The target is acyl carrier protein from Bacteroidia.

Target sequence: MITLNEFVAKFASEFDETPVEKFTPSTVYKELDEWGSLTALSIISMIDEEFDKFLTGADLRSVSTIEELYGLIQTK

Starting antibody Fv, numbered sequentially along each chain: VH: QVQLLESGGKLVKPGGSLRLSCAASGFTLSDYSMIWIRQAPGKGLEWISYISQLGVVAIYADSLMGRFTISRDNAKNSLYLQMNSLRTEDTAVYYCARNQYFVTPSGHLAIPWAHWGQGTLVTVSS VL: DIVMTQSPLSLPVTPGEPASISCRSSQSVVFKKTVNFLEWYLQKPGQSPQLLIYLASNRLSGVPDRFSGSGSGTDFTLKISRVEAEDAGVYYCMQNLEDPITFGGGTKVEIK

Folding the sequences together gives this model.
Amino acid sequence: MITLNEFVAKFASEFDETPVEKFTPSTVYKELDEWGSLTALSIISMIDEEFDKFLTGADLRSVSTIEELYGLIQTK
Amino acid sequence: QVQLLESGGKLVKPGGSLRLSCAASGFTLSDYSMIWIRQAPGKGLEWISYISQLGVVAIYADSLMGRFTISRDNAKNSLYLQMNSLRTEDTAVYYCARNQYFVTPSGHLAIPWAHWGQGTLVTVSS
Amino acid sequence: DIVMTQSPLSLPVTPGEPASISCRSSQSVVFKKTVNFLEWYLQKPGQSPQLLIYLASNRLSGVPDRFSGSGSGTDFTLKISRVEAEDAGVYYCMQNLEDPITFGGGTKVEIK
């Protein structure tokens, strides 16, 4: 399983306009200017590819930070 | 002056418990993930545990799961390791370490463990 | 777990001569084909470990330029172009790609 540090880097790579330094484990991703349905779908797709797990939009809305999302993935 | 200071290491009998502390100064602990690493006398480095910035993710080396608990108190700028059911094999110097965020010239995020404390010695002996 | 294997285990070096330390991982530590999550640490006698190199080849600020890291995928090398007395200690590689984070067994560099 990839580390949380690696997950933060992978998460950041799904964004085109957001500076990479805005991404830390405590980043509230839903507050990023670039957050929206397209980036949410990109994140769901990345999680499926990396972890072989299927998250929904409801899952993404149920947590706030990147580290919380990483923790949620582990429970699936 | 980023500084990490471990404390609480001492001689403990097998089966005993001990809590290690790691006091941070010169930076805000809640901005960083933290790890514990140990080194048995004359041996190499062994990762013990990881805790995320807000404490939501805590990960342990498999052989230690259930006996050790990592925690942080960001208001006190401190990291902890609660060690229970101690064994002679747990005898080691215990280090805490903090990550550092770098952005490479190619724009990649790097998060290495750039800052280490001086260590605290735990001896488990009857 | 990714096993990190270092060689040699012990490396006696005459001051002023080069040194080369190998680290091999049991599986790739590369991210997106170009970024290697591989770090090098030096533990001088009686001291805590200190980071020298991150992402296989990037020197931490303050690390002398006689230290260089190279390699990709599974094979990595740390080179010291001209060893100085202060370079004595145990060198560790570490992968930071997958949990559990794992260190190599160490290479002890001794000044002859």

All structures here are computed, and every verdict on binding comes from a prediction about the interface, not a measurement.

Problem: The first candidate carries heavy-chain Gln53His, in CDR-H2. How does it compare with the starting design?

Solution: Predicted binding is weaker. Glutamine hydrogen-bonds to target Thr24 and Ser26 and rests against Pro25. A rigid ring may not reproduce those bonds, though the candidate's placement is too uncertain to tell.

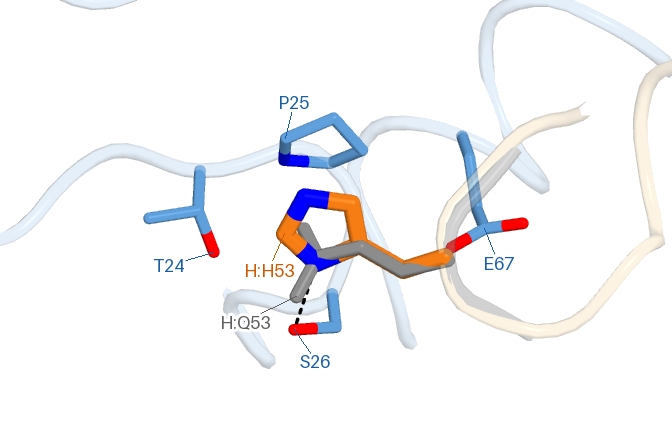
Heavy-chain Gln53His near target Thr24, Pro25 and Ser26, with the old side chain gray, the new one orange and target residues blue. Only one of the repeated predictions is pictured each time, with dashes for its possible hydrogen bonds; some don't hold up in repeat predictions, and the text doesn't count them.

Problem: What does heavy-chain Ser33Thr do in CDR-H1?

Solution: It is favored by the calculation and becomes the running best. Serine grazes target Pro25, while threonine also brushes Leu4 and Asn5. Heavy-chain Tyr50 gains a hydrogen bond to the target's Leu4 backbone, and light-chain Ile101 meets target Thr3. The added methyl may help seat the surrounding residues.

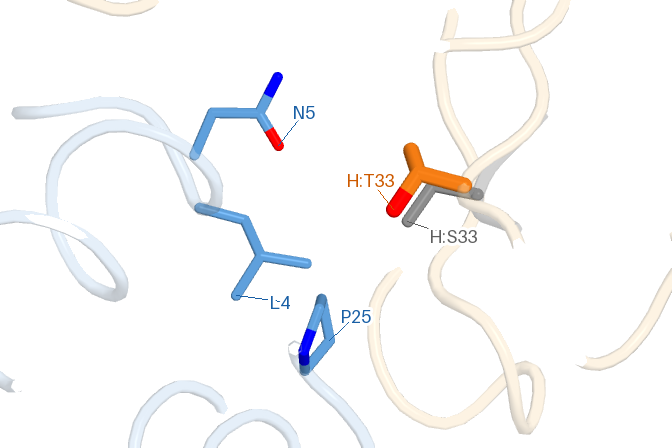
Heavy-chain Ser33Thr with target Leu4, Asn5 and Pro25.

Problem: How does heavy-chain Val57Leu, in CDR-H2, fare against the running best?

Solution: It comes out behind in the prediction. Valine lies against target Glu67 and Tyr70, and leucine trades Glu67 for Leu4. Heavy-chain Leu54 also loses its packing and backbone hydrogen bond with target Glu67, suggesting that leucine's shape disturbs the loop.

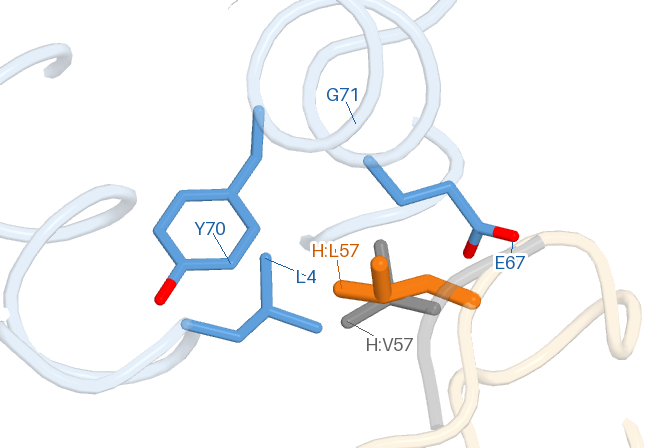
Heavy-chain Val57Leu with target Leu4, Glu67 and Tyr70.

Problem: What about heavy-chain Val57Ile?

Solution: Predicted binding is about the same, so valine stays. Isoleucine keeps both target contacts, Glu67 and Tyr70. Like valine and unlike leucine, it branches at the beta carbon, which may be the shape this spot suits.

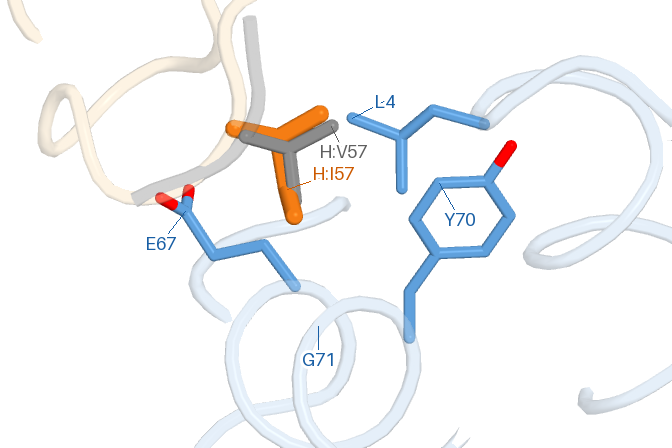
Heavy-chain Val57Ile with target Leu4, Glu67 and Tyr70.

Problem: A candidate carries heavy-chain Ser52Asp, in CDR-H2. What follows?

Solution: It is predicted to bind far more weakly. Serine nestles against target Glu67 and hydrogen-bonds to it. No reliable pose emerges with aspartate, which plausibly crowds the site and repels the glutamate.

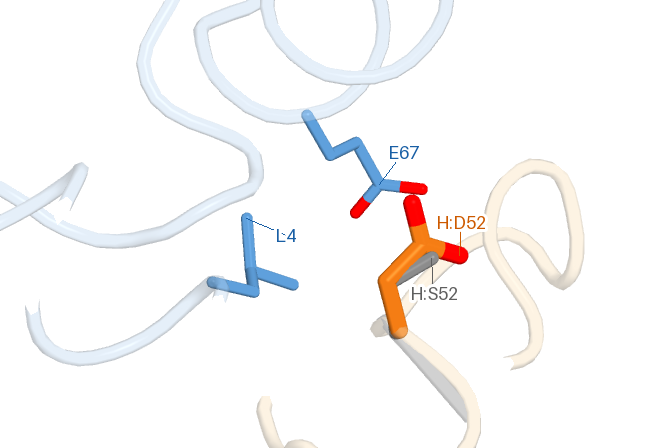
Heavy-chain Ser52Asp laid onto the earlier design's pose, with target Leu4 and Glu67.

Problem: What is the effect of light-chain Leu97Lys, in CDR-L3?

Solution: Predicted binding is stronger, and the swap joins the running best. Lysine preserves leucine's backbone hydrogen bond with target Thr3 and its packing against Glu6. It also forms a salt bridge with that helical glutamate, the likely source of the gain.

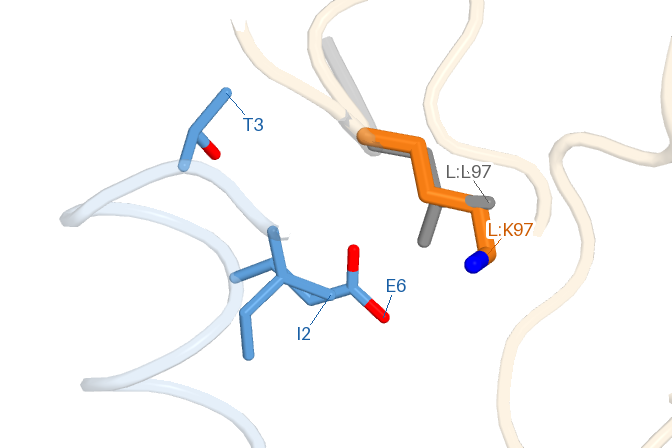
Light-chain Leu97Lys with target Ile2, Thr3 and Glu6.

Problem: How does heavy-chain Tyr50Glu, in CDR-H2, compare?

Solution: The calculation strongly disfavors it. Tyrosine covers target Leu4 and hydrogen-bonds to its backbone. The candidate cannot be placed with confidence, but a short, charged side chain seems a poor partner for leucine.

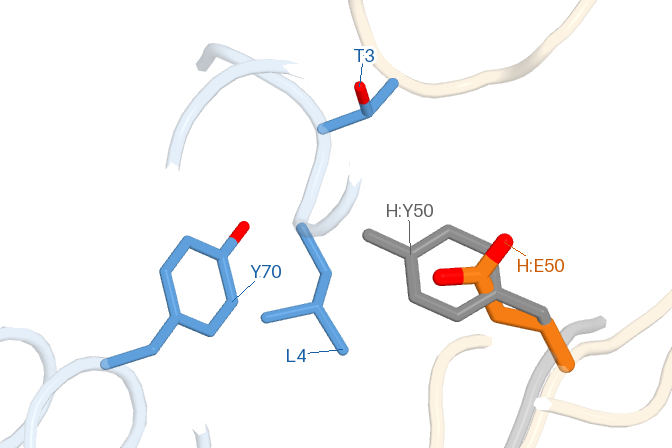
Heavy-chain Tyr50Glu with target Thr3, Leu4 and Tyr70.

Problem: What happens with heavy-chain Ser52Thr?

Solution: It falls far behind in the prediction. Threonine keeps serine's contacts with target Glu67 and adds Leu4. Heavy-chain Ile111 gains target Val8, while heavy-chain Val57 loses target Glu67. These shifts hardly explain so large a drop, though the site may lack room for even a methyl.

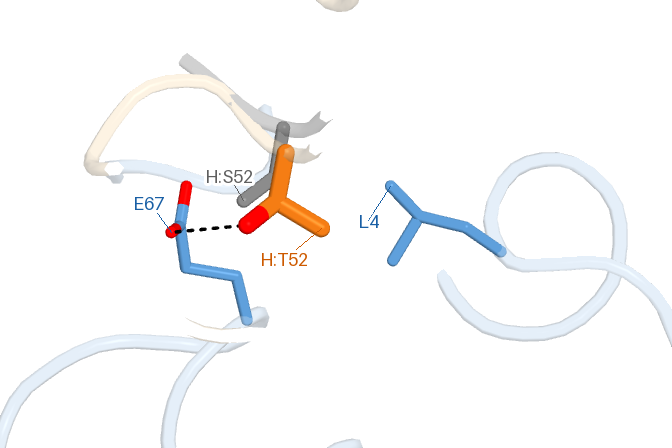
Heavy-chain Ser52Thr with target Leu4 and Glu67.

Problem: Where does light-chain Asp99Ala, in CDR-L3, leave the design?

Solution: Predicted binding is much weaker. Alanine retains the backbone hydrogen bond with target Met1 but loses aspartate's packing on Thr3 and hydrogen bond to Tyr70. Light-chain Lys32 and Ile101 also lose touch with target Ser13 and Thr3, respectively. A methyl is apparently too short and nonpolar here.

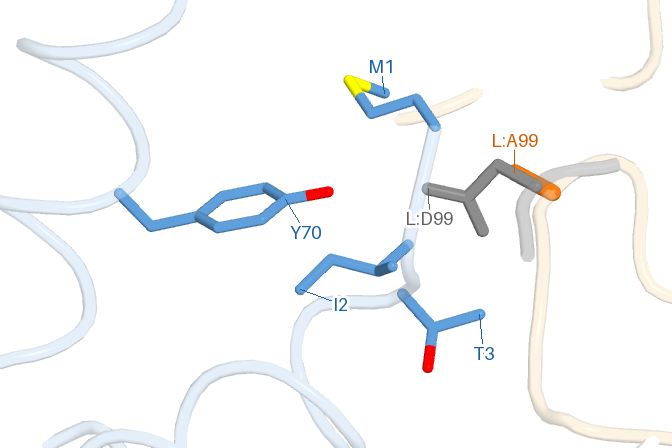
Light-chain Asp99Ala with target Met1, Thr3 and Tyr70.

Problem: Does heavy-chain Tyr101Leu, in CDR-H3, change the prediction?

Solution: The candidate comes out about level, and tyrosine stays. The ring rests on target Thr24 and Pro25, whereas leucine meets Glu21, and light-chain Lys32 loses contact with target Ser13. The aromatic contact appears replaceable.

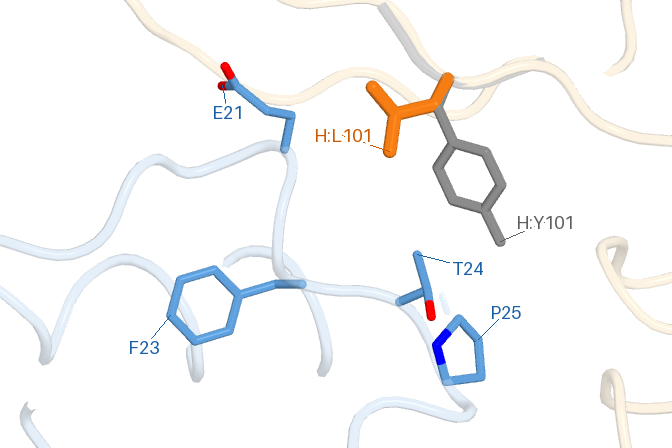
Heavy-chain Tyr101Leu with target Glu21, Thr24 and Pro25.

Problem: How does light-chain Asp99Asn fare?

Solution: It is predicted to bind more tightly and enters the running best. Asparagine keeps aspartate's contacts with target Met1, Thr3 and Tyr70 and adds a hydrogen bond to the Ile2 backbone. Its amide can donate hydrogen bonds as well as accept them, and shedding a negative charge may also help against this acidic target.

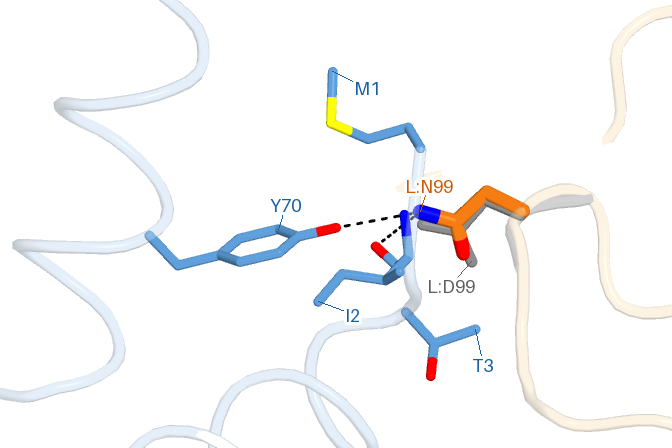
Light-chain Asp99Asn with target Met1, Ile2, Thr3 and Tyr70.

Problem: What does heavy-chain Ser52Glu do?

Solution: This candidate is predicted to bind far worse, with no dependable pose. Serine's hydroxyl, a partner for target Glu67, gives way to a longer acid, so crowding and repulsion are both plausible.

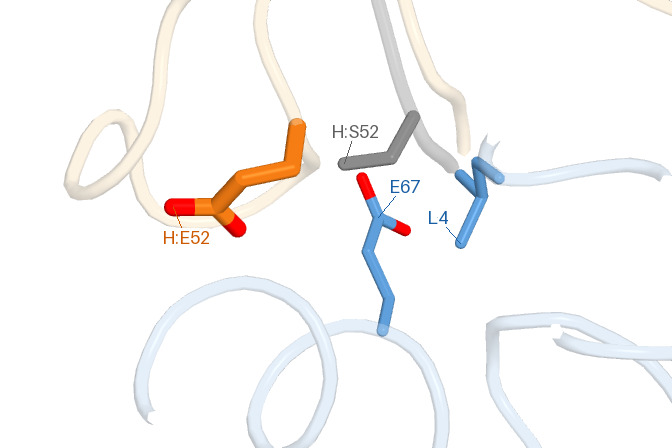
Heavy-chain Ser52Glu with target Leu4 and Glu67.

Problem: The running best now includes light-chain Leu97Lys + Asp99Asn. How does heavy-chain Val57Ile fare on this background?

Solution: Again the prediction is essentially unchanged, and valine remains. Both residues lie against target Glu67 and Tyr70, so the extra carbon seems to add little.

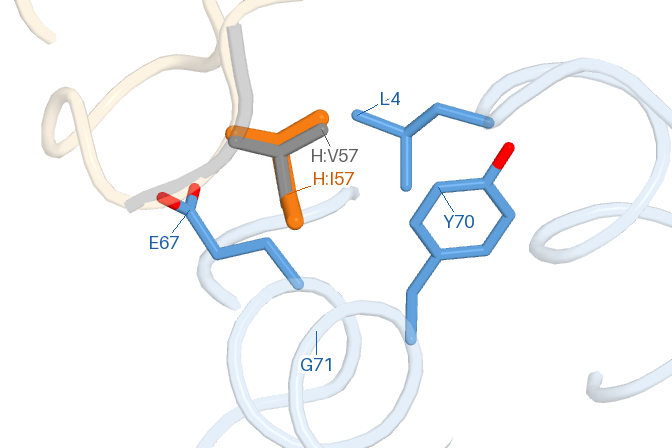
Heavy-chain Val57Ile with target Leu4, Glu67 and Tyr70.

Problem: What comes of heavy-chain Gly107Lys, in CDR-H3?

Solution: The calculation shows no clear preference, so glycine is kept. Either residue only skims target Val20. Lysine finds no acidic partner, which probably explains why its charge brings no benefit.

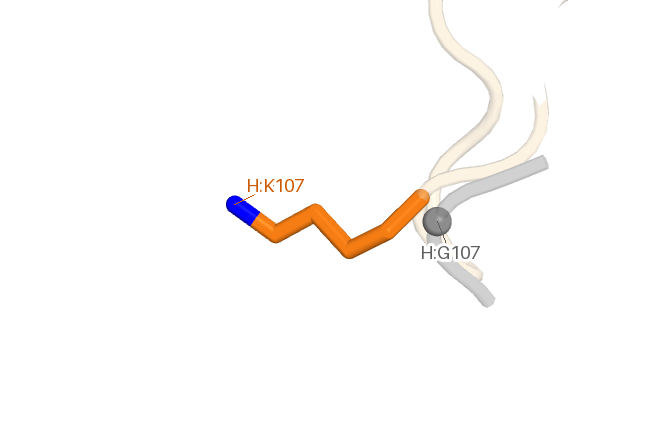
Heavy-chain Gly107Lys, with no target residue close enough to be drawn.

Problem: How does heavy-chain Tyr50Arg compare with the running best?

Solution: It is heavily disfavored by the calculation, and its pose is uncertain. The swap removes the tyrosine that packs and hydrogen-bonds at target Leu4. Since both charges fare badly, the site probably needs that ring, its hydroxyl or both.

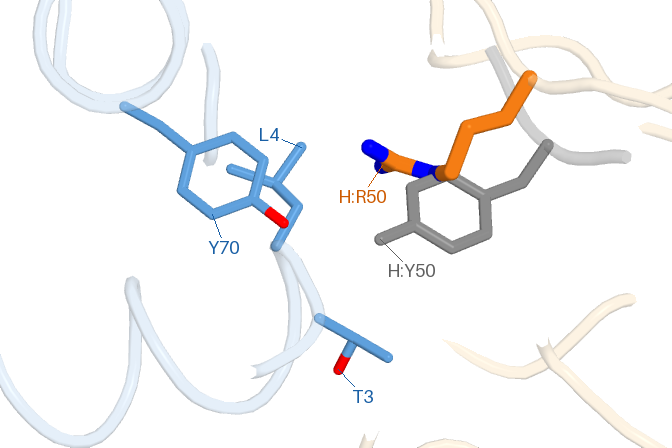
Heavy-chain Tyr50Arg with target Thr3, Leu4 and Tyr70.

Problem: What is the result of heavy-chain Leu109Ile, in CDR-H3?

Solution: The candidate is predicted to bind worse. Leucine lightly touches target Val8, Val20 and Phe23, while isoleucine settles against Val20 alone. Heavy-chain Tyr101 gains packing and a hydrogen bond to the backbone at target Phe23. These contacts do not readily explain the decline.

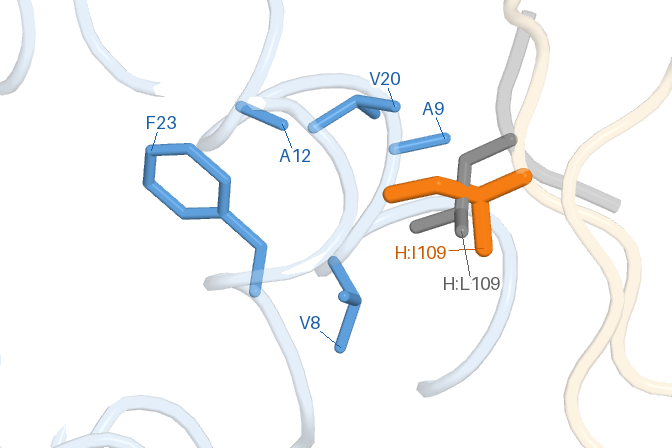
Heavy-chain Leu109Ile with target Val8, Val20 and Phe23.

Problem: What happens with heavy-chain Ser52Arg?

Solution: Predicted binding is far weaker, and no trustworthy pose is found. Arginine could in principle replace serine's hydrogen bond to target Glu67 with a salt bridge. Yet every larger residue tried here, whether acidic, neutral or basic, does badly, which points to limited space.

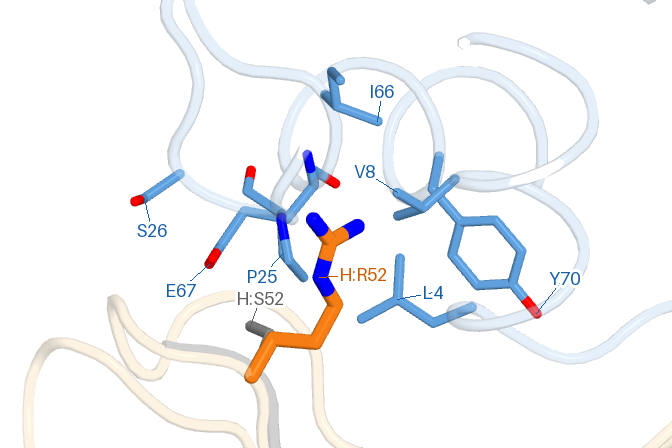
Heavy-chain Ser52Arg laid onto the earlier design's pose, with nearby target residues including Leu4, Pro25 and Glu67.

The overall best carries heavy-chain Ser33Thr with light-chain Leu97Lys + Asp99Asn. It is predicted to bind far better than the starting design, and its modelled interface is moderately confident.

Final sequence: VH: QVQLLESGGKLVKPGGSLRLSCAASGFTLSDYTMIWIRQAPGKGLEWISYISQLGVVAIYADSLMGRFTISRDNAKNSLYLQMNSLRTEDTAVYYCARNQYFVTPSGHLAIPWAHWGQGTLVTVSS VL: DIVMTQSPLSLPVTPGEPASISCRSSQSVVFKKTVNFLEWYLQKPGQSPQLLIYLASNRLSGVPDRFSGSGSGTDFTLKISRVEAEDAGVYYCMQNKENPITFGGGTKVEIK

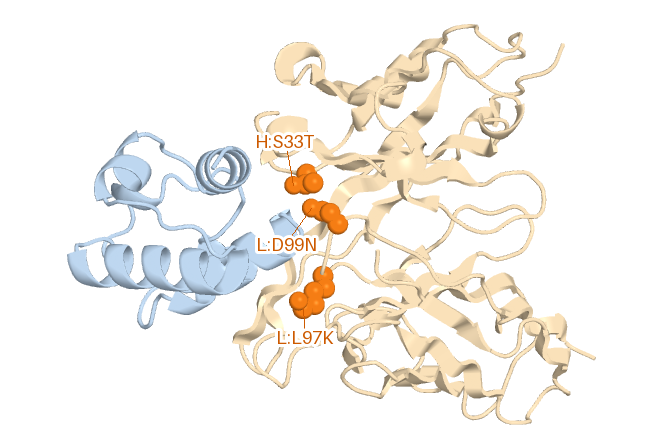
The whole final complex, with the target pale blue, the binder pale orange and side chains that differ from the start as orange spheres.

The predictions favor a binder that holds two neighboring parts of this target. At the target's N-terminus, they favor light-chain Asn99 as a neutral hydrogen-bonding partner for Ile2 and Tyr70, light-chain Lys97 as a countercharge to Glu6, and heavy-chain Tyr50 against Leu4, with heavy-chain Thr33 nearby. Around target Glu67 and the Thr24 to Ser26 loop, they favor heavy-chain CDR-H2 with a small serine at 52, glutamine at 53 and beta-branched valine or isoleucine at 57.

Heavy-chain positions 101 and 107 tolerate the swaps tried, without predicted gain. The calculations argue against anything larger than serine at heavy-chain 52, either charge at 50, histidine at 53, leucine at 57 and isoleucine at 109, and against alanine at light-chain 99. Despite the target's acidity, added positive charge is favored only where it has both room and an acidic partner.